# Designing a minibinder against a PadR family regulator

A tryptophan stands out at this site, its broad indole ring projecting from a strand near a lysine and an arginine. Neighbouring helices add tyrosines, a proline and more arginines, giving a surface both aromatic and positively charged. The target is a PadR family transcriptional regulator from Desulfonatronum, possibly one domain of it, and the design is a 67-residue minibinder.

Target sequence: MPPGKSSTEVSSDKGSGQGKAERYMKPSLLLALREGRARYGYDLLTTIQEYGFVQGKAPPGMVYRHLRQLEEEGLVTSSWQTEDAGPAKRVYEITADGLDALTGWTEFMEQQAQCLLRFVERYRGLS

Starting binder sequence: SVLDDIESWEDALSILESYYMMDKKGEEVSTEDIKAILEFLKRVSPEAYEEFKKNSPEMYEELKRLI

Predicted structure:
């Protein structure tokens, strides 16, 4: 079972895109790092927005809280990158364990997508 | 509050940079969050706060201007 996945999926969380963003934040961050286009917070915000689980950008605090959790779990690592004229940036990389976790998340998500599709097919078959 | 998402001064710096970049791109930013995070950073690590001002003066001044 993928880390951090709740069987109730925030079902008590009423009506905000933030609940959906929270639920899929960890696999979204792992995928963004795996794709290699984004390595720090702002680029990660933009990249995960493209996956469609959030309307607009997720609050930066939410993103960094999840990155901290992923690092504590050993799924990502971070380091400070210094630029010539800018501040040091904390950049992230996915680990081998993170790649394994991402695979587990995507397999779980595929199973859920199949369940959703079967539900919709039953509805559509009534007409 | 944004402060519930922060456990360290490193978190604070990362979030401030994200807001700076959002503002530079013309995106809406939470000025309440920026103010709270700057105050948090100064309180929990005065050294990191002064390093931020020293090493990233343009970012610091623009964030201060927003609050």
């Amino acid at each position: 079972m993928p880390p951090g996945k709740s069987s109730t999926e925030v079902s008590s969380d009423k009506g905000s895109g933030q609940g959906k963003a929270e639920r899929y934040m960890k696999p979204s961050l792992l995928l963004a790092l795996r794709e290699g286009r984004a390595r720090y917070g702002y680029d990660l915000l933009t990249t995960i927005q493209e996956y469609g689980f959030v309307q607009g950008k997720a609050p930066p605090g939410m993103v960094y809280r999840h990155l901290r959790q992923l690092e504590e779990e050993g799924l990502v690592t971070s380091s400070w990158q210094t630029e010539d004229a800018g501040p040091a940036k904390r950049v992230y990389e996915i680990t081998a364990d993170g790649l394994d976790a991402l695979t587990g998340w995507t397999e779980f998500m595929e199973q859920q997508a199949q369940c959703l599709l079967r539900f919709v097919e039953r509805y559509r078959g009534l007409s | 509050s944004v402060l519930d998402d922060i456990e360290s001064w490193e978190d604070a710096l990362s979030i401030l940079e994200s807001y700076y970049m959002m503002d530079k791109k013309g995106e809406e930013v939470s000025t309440e969050d920026i103010k709270a995070i700057l105050e948090f950073l100064k309180r929990v690590s005065p050294e990191a706060y002064e390093e931020f001002k020293k090493n990233s003066p343009e970012m610091y001044e623009e964030l201060k201007r927003l609050i």

The structures and binding effects here are all computed, never measured, and may be mistaken.

The tryptophan is the target's W80, and its basic neighbours are K89 and R90. The target's helices supply G41, Y42, P60, G61, Y64, R65 and R68, and its loops supply K57 and P87. The binder lays its first helix across this surface, with a loop touching down at either end. Every edit is in the binder, and each candidate is built on the running best and compared with it.

## The basic side chains K57, K89 and R68

The binder with E27K is predicted to underperform the running best, here the starting design, by a wide margin. Binder E27, in the loop after the first helix, hydrogen-bonds to the target's Y42, forms a salt bridge with K57 and rests against both. With lysine there, the complex cannot be modelled reliably. Charge reversal is a plausible cause, since it would set one positive side chain against another.

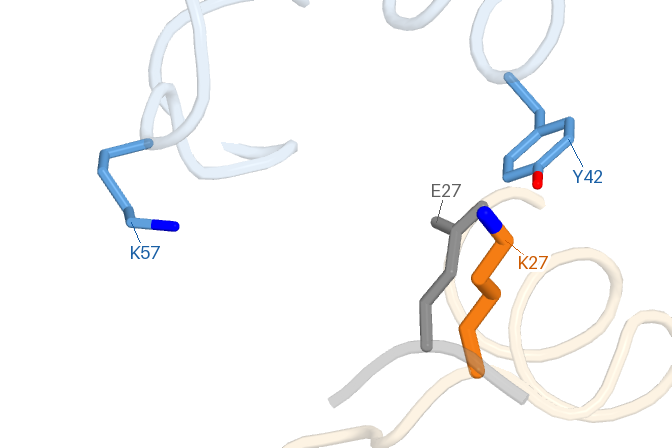
E27K beside target Y42 and K57, with the old side chain in gray, the new one in orange and target residues in blue. Dashes in these pictures mark polar contacts in a single prediction; only those that persist from model to model count as bonds in the text.

The predicted binding verdict on E17A is that it worsens. Binder E17, on the first helix, lies against the target's K89, and the alanine variant yields no dependable binding arrangement. A methyl group presumably offers the lysine neither the reach nor the complementary charge of glutamate.

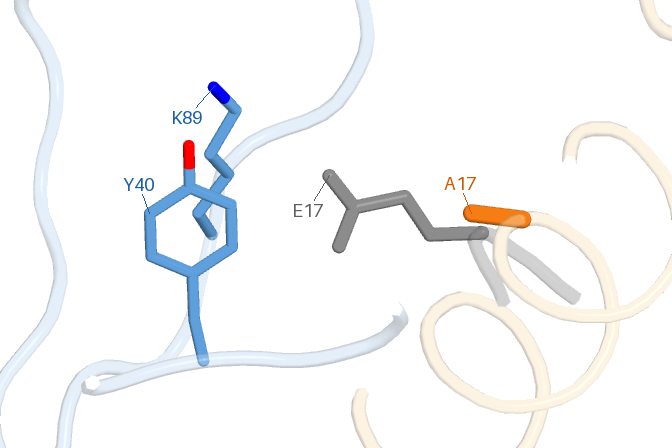
E17A near target Y40 and K89.

In the D11F variant, modelled recognition of the target is poorer than in the running best. Binder D11, early in the first helix, forms a salt bridge with the target's R68. Phenylalanine adds bulk and removes the charge needed for that pairing, which may be why the binder's placement becomes uncertain.

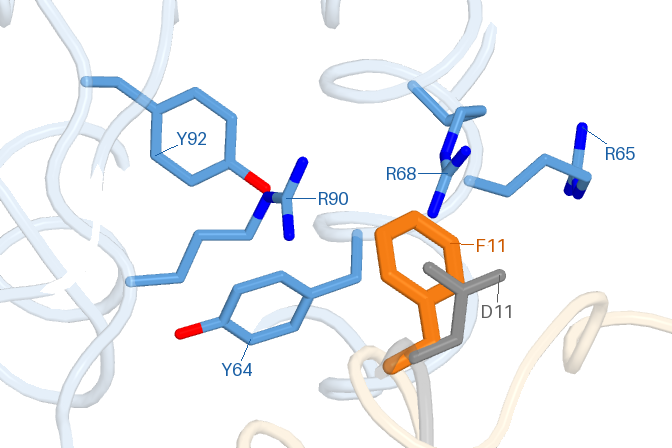
D11F among target Y64, R65, R68 and R90.

The binder with E27W is expected to fall far short of the running best. Again there is no trustworthy model of the complex. A large ring could in principle lie against the target's Y42, but it cannot form a salt bridge with K57. Since lysine and tryptophan both fare badly, the likely common cause is loss of the carboxylate.

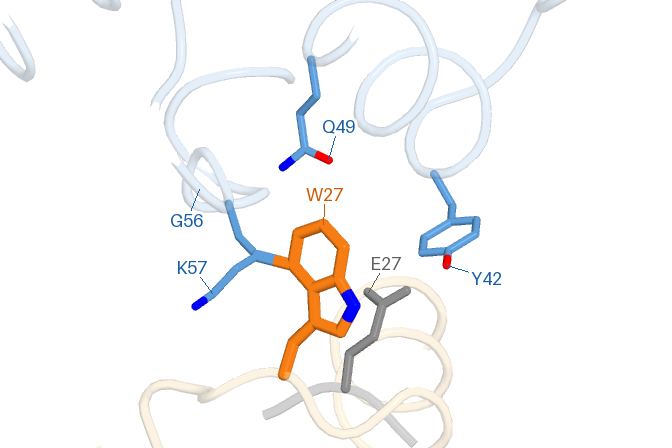
E27W with target Y42, Q49, G56 and K57.

## The target's helices, from Y42 to R68

For E7K+S18I, the computed verdict is improved binding. In the binder's opening loop, E7 has a salt bridge with the target's R68 but also sits near the acidic E72. K7 gives up that bridge and escapes the acid, staying against R68 despite their shared positive charge. On the first helix, S18 touches only the target's P60, whereas I18 also reaches G41.

Elsewhere, binder D11 gains a hydrogen bond and close contact with the target's Y64, while binder I15 loses touch with P60 and G61. Isoleucine plausibly fills the space that a glycine leaves open, but neither edit can be credited alone. Both are carried forward.

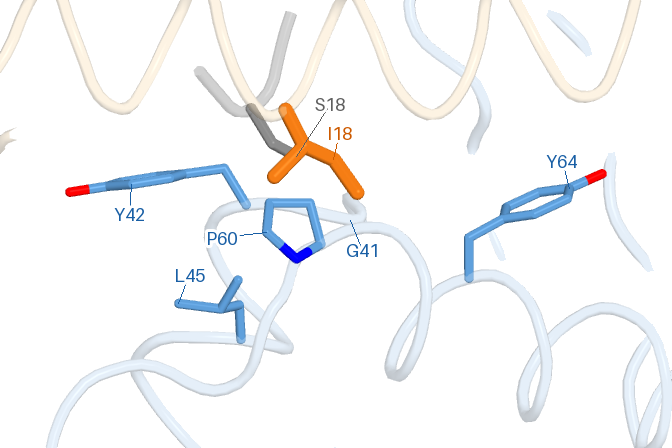
S18I among target G41, Y42, L45, P60 and Y64.

In the D5Y variant, predicted recognition is about equal to that of the running best. Binder D5, in the opening loop, touches the target's G61 and R65, with a salt bridge to R65 and a backbone hydrogen bond to R68. Tyrosine loses these polar links but spreads over G61, M62 and R65. Binder L13 also meets W80, while K7 leaves R68. The gains and losses seem to cancel, and D5 stays.

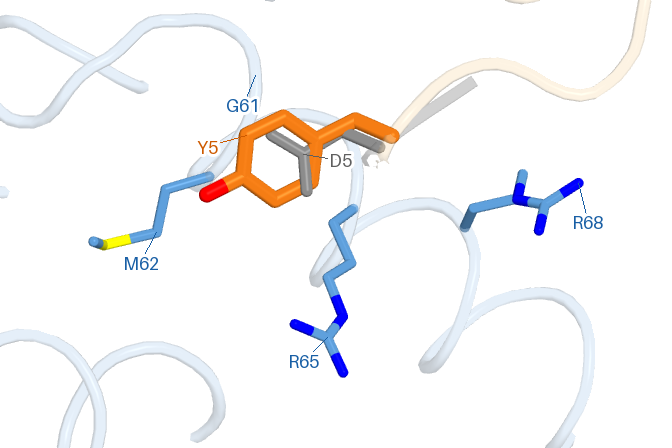
D5Y beside target G61, M62, R65 and R68.

The binder with M21E is predicted to outbind the running best. Binder M21, late in the first helix, leans on the target's Y42. Glutamate keeps that contact and adds a salt bridge with K89, and binder I15 returns to P60 and G61. A long side chain with a polar tip appears to suit this spot between a ring and a charge. The edit joins the running best.

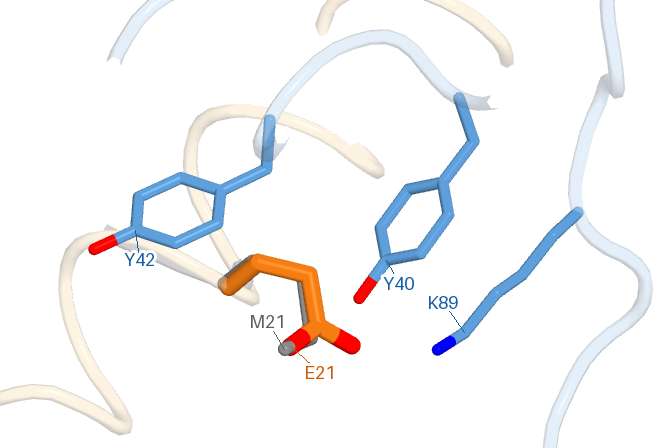
M21E with target Y40, Y42 and K89.

With D11N, the computed binding verdict is much worse. By now binder D11 lies against the target's Y64 and hydrogen-bonds to it, besides pairing with R68. Asparagine has nearly the same shape but no charge, and the complex can no longer be placed with confidence. Taken with D11F, this suggests that the negative charge itself matters.

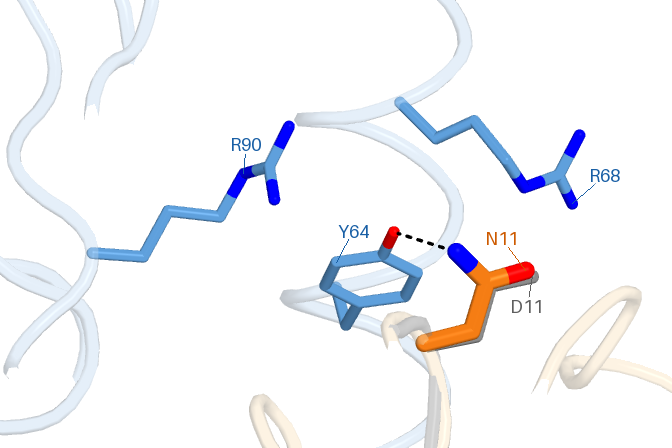
D11N near target Y64, R68 and R90.

## The middle of the site, at K89 and P60

In the E17S variant, modelled recognition falls below that of the running best. Serine gives up the glutamate's contact with the target's K89 and only grazes Y40. Like alanine, it seems too short to reach the lysine, and being polar does not compensate.

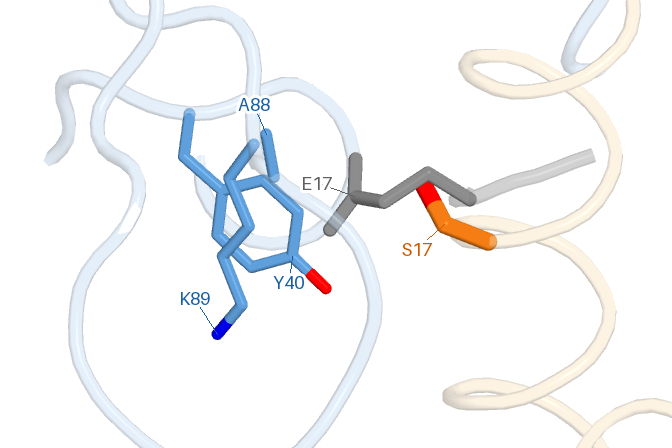
E17S near target Y40, A88 and K89.

The binder with E17R is expected to underperform the running best. Arginine does reach the target's K89, and Y40 too, but brings positive charge up to the lysine. Binder E21 loses its salt bridge with K89, and binder S14 loses a hydrogen bond to R90. New contacts, including binder E10 with W80 and I18 with Y42, do not make up the difference. Position 17 apparently needs a suitable charge as well as length.

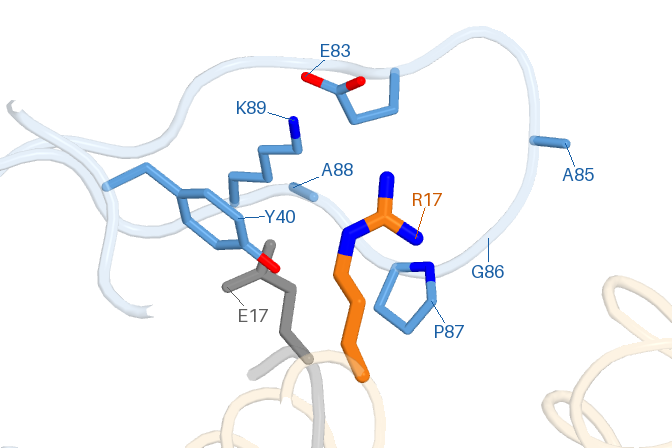
E17R with target Y40, P87, A88 and K89.

For Y19N, the predicted verdict is a large loss of binding. Binder Y19, on the first helix, rests against the target's P60, and aromatic faces are good partners for proline rings. Asparagine makes only a glancing contact. Binder I15 also slips off P60 and D5 loses its close fit against R65, so the tyrosine may help seat the whole helix.

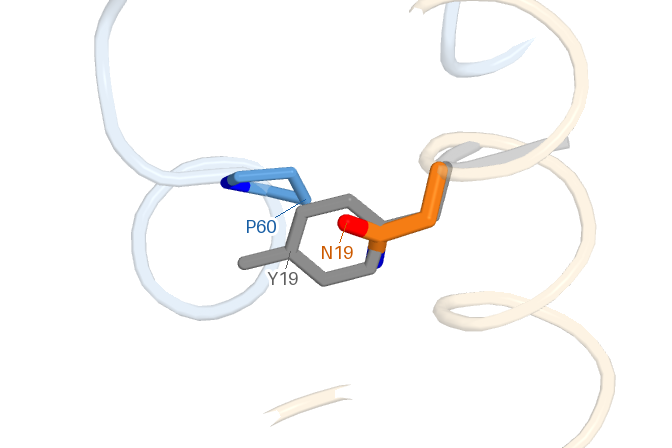
Y19N beside target P60.

## The binder's second helix and the span from W80 to P60

In the L41M variant, computed recognition improves on that of the running best. Binder position 41 lies in the second helix, and neither leucine nor methionine keeps any lasting contact with the target. Yet binder E10 gains a hydrogen bond to the target's W80 and settles against W80 and R90. Altered packing within the binder might adjust the first helix, though the contacts do not reveal how. M41 is carried forward.

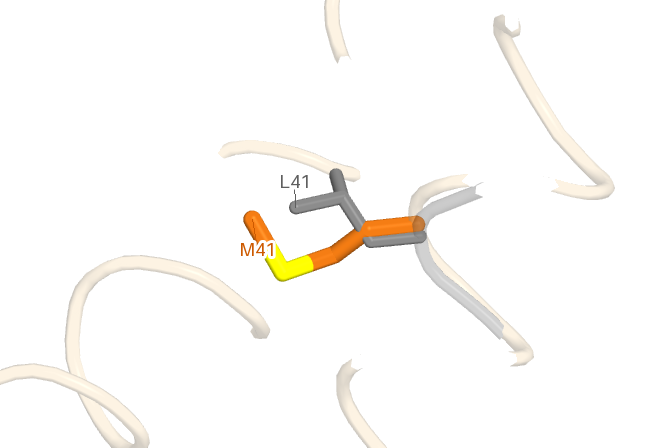
L41M in the binder, with no target residue near enough to be drawn.

The binder with E10L+E17A is predicted to trail the running best by a long way. Binder E10 sits against the target's W80 and R90, hydrogen-bonding to the indole and forming a salt bridge with the arginine. Leucine merely brushes W80. A17 exchanges the K89 contact for a backbone hydrogen bond to Y40, and binder S14 loses its bond to R90. Removing both acids from this basic region is a likely cause. E17A was already unfavorable alone, so the share due to E10L is unknown.

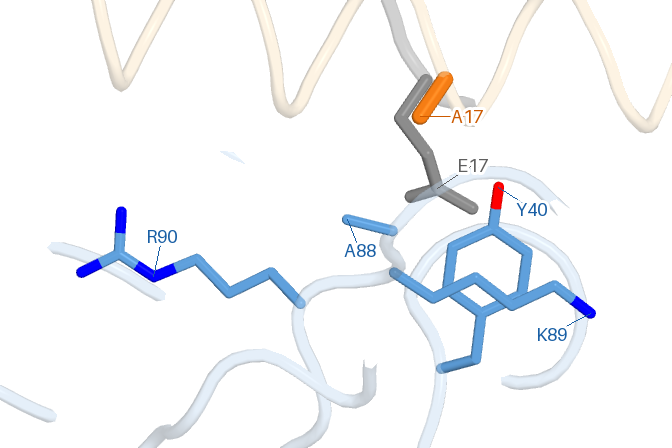
E17A with target Y40, A88, K89 and R90.

The modelled verdict on E10G+I18M is sharply worsened binding. Glycine at binder position 10 has no side chain to offer the target's W80 and R90, and it tends to destabilize helices. Binder I18 covers G41, Y42 and P60, whereas methionine keeps G41 and P60 but trades Y42 for Y64. Binder E17 also leaves K89. Either edit could contribute, although losing E10 is common to this candidate and the previous one.

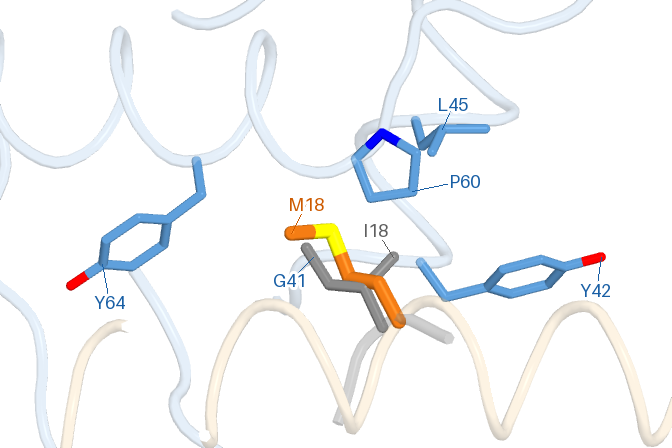
I18M among target G41, Y42, L45, P60 and Y64.

In the K7P+Y19W variant, predicted recognition is far poorer than in the running best. Proline at binder position 7 hardly meets the target's R68, where lysine lay against it, while W19 extends the P60 contact to P59. The binder moves on the target. Its D11 and E17 gain salt bridges with R90 and K89, but the hydrogen bonds from E10 to W80 and D11 to Y64 disappear. A stiffer loop or a larger ring could drive the movement, and this pair cannot tell us which.

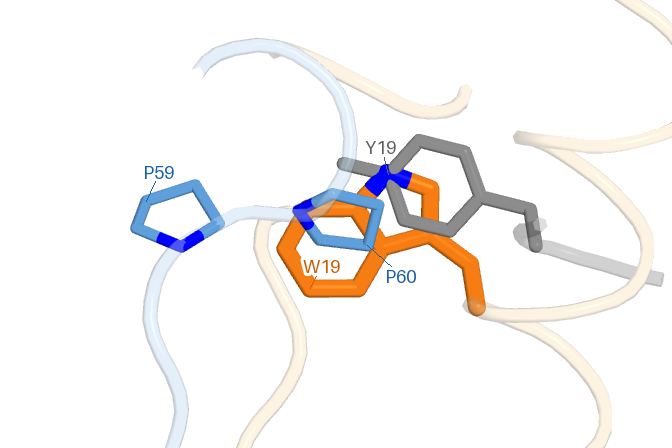
Y19W beside target P59 and P60.

## Along the binder's first helix and opening loop

The binder with E21Q is expected to roughly match the running best. Glutamine stays against the target's Y42 but loses the salt bridge with K89, while binder S14 gains contact with W80. This refines our reading of M21E: the salt bridge looks dispensable, and a polar tip on a side chain of this length may be enough. E21 is retained.

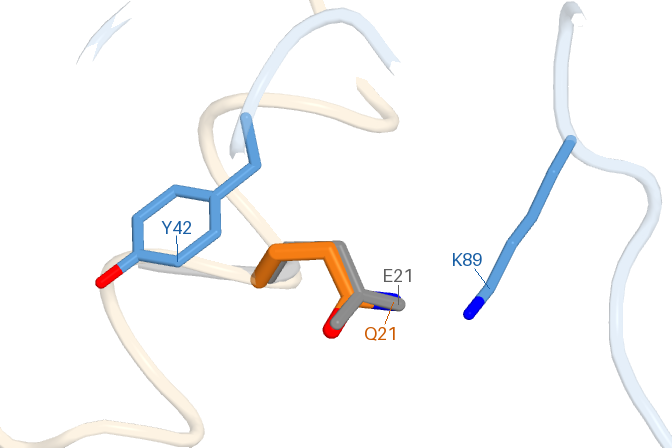
E21Q with target Y42 and K89.

For Y19D, the computed binding verdict is worse. Aspartate scarcely reaches the target's P60, against which the tyrosine rests. As with asparagine, a small polar group seems a poor replacement for the ring. The contacts do not explain why this loss is milder than that of Y19N.

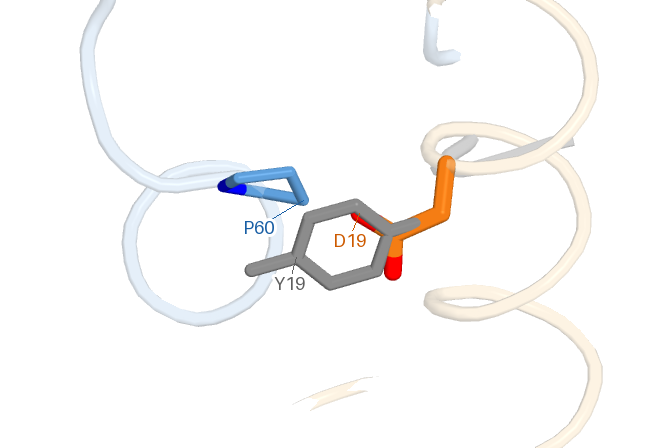
Y19D beside target P60.

In the L13M variant, modelled recognition is on a par with the running best. Binder L13 lies against the target's W80, and methionine does likewise, although binder E10 loses its snug contact with that ring. Either nonpolar side chain appears adequate, and leucine stays.

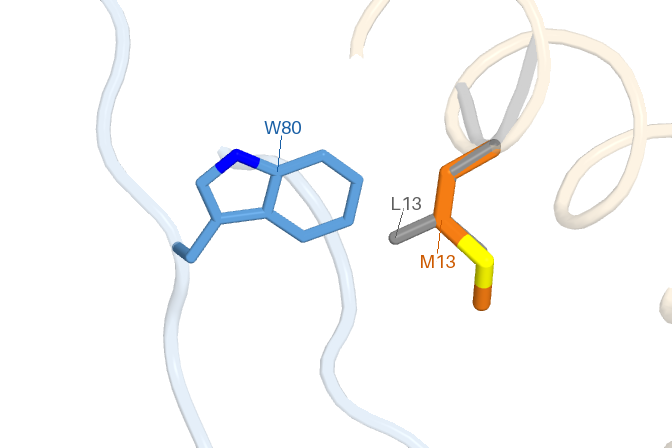
L13M beside target W80.

The binder with D5Y+E21L is predicted to underperform the running best severely. Y5 again exchanges the polar links with the target's R65 and R68 for contact across G61, M62 and R65. L21 still touches Y42 but cannot pair with K89. D5Y alone made little difference on an earlier design, so suspicion falls on leucine, consistent with a preference for polarity at position 21. E21L is not tested alone, however, and the combination could be responsible.

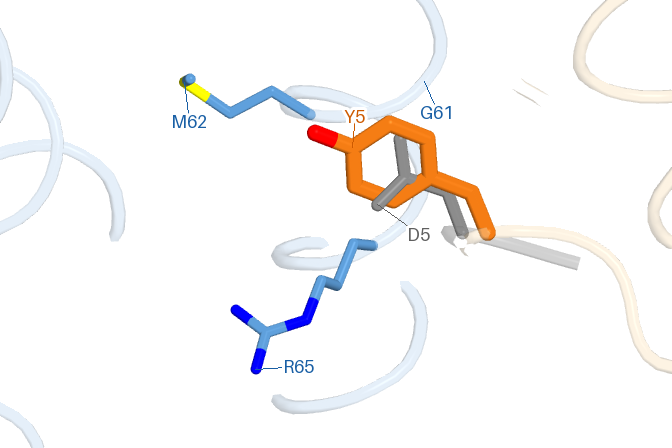
D5Y with target G61, M62 and R65.

## The interface as a whole

The best design overall carries E7K+S18I+M21E+L41M. It is predicted to bind far better than the starting design, and its interface is modelled with confidence.

Final binder sequence: SVLDDIKSWEDALSILEIYYEMDKKGEEVSTEDIKAILEFMKRVSPEAYEEFKKNSPEMYEELKRLI

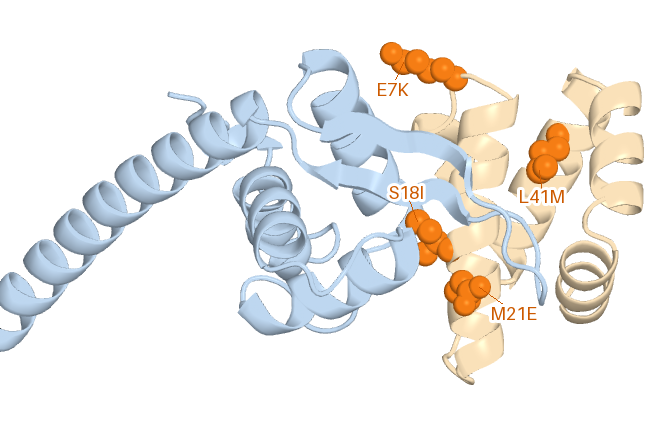
The final complex, with the target in pale blue, the binder in pale orange and side chains that differ from the start as orange spheres.

The predictions favor a helix with a nonpolar centre flanked by well-placed acids. In the centre, binder I15, I18, Y19 and M22 gather around the target's P60, with I18 and M22 also meeting Y42. The clearest preference here is for tyrosine over small polar residues at position 19.

Among the acids, the predictions most clearly favor binder D11 facing the target's Y64 and R68, E27 facing Y42 and K57, and E17 alongside K89. E10 at W80 and R90 also looks valuable, though it is only ever replaced alongside another edit. Binder position 21 accepts glutamate or glutamine, position 13 leucine or methionine, and position 5 aspartate or, as a lone edit, tyrosine. K7 and I18 are supported as a pair, and M41 appears to help from outside the interface.

The predictions argue against removing the charge at binder positions 11 or 27, shortening positions 17 or 19, and placing a positive side chain at 17 or 27, where it would face one of the target's lysines.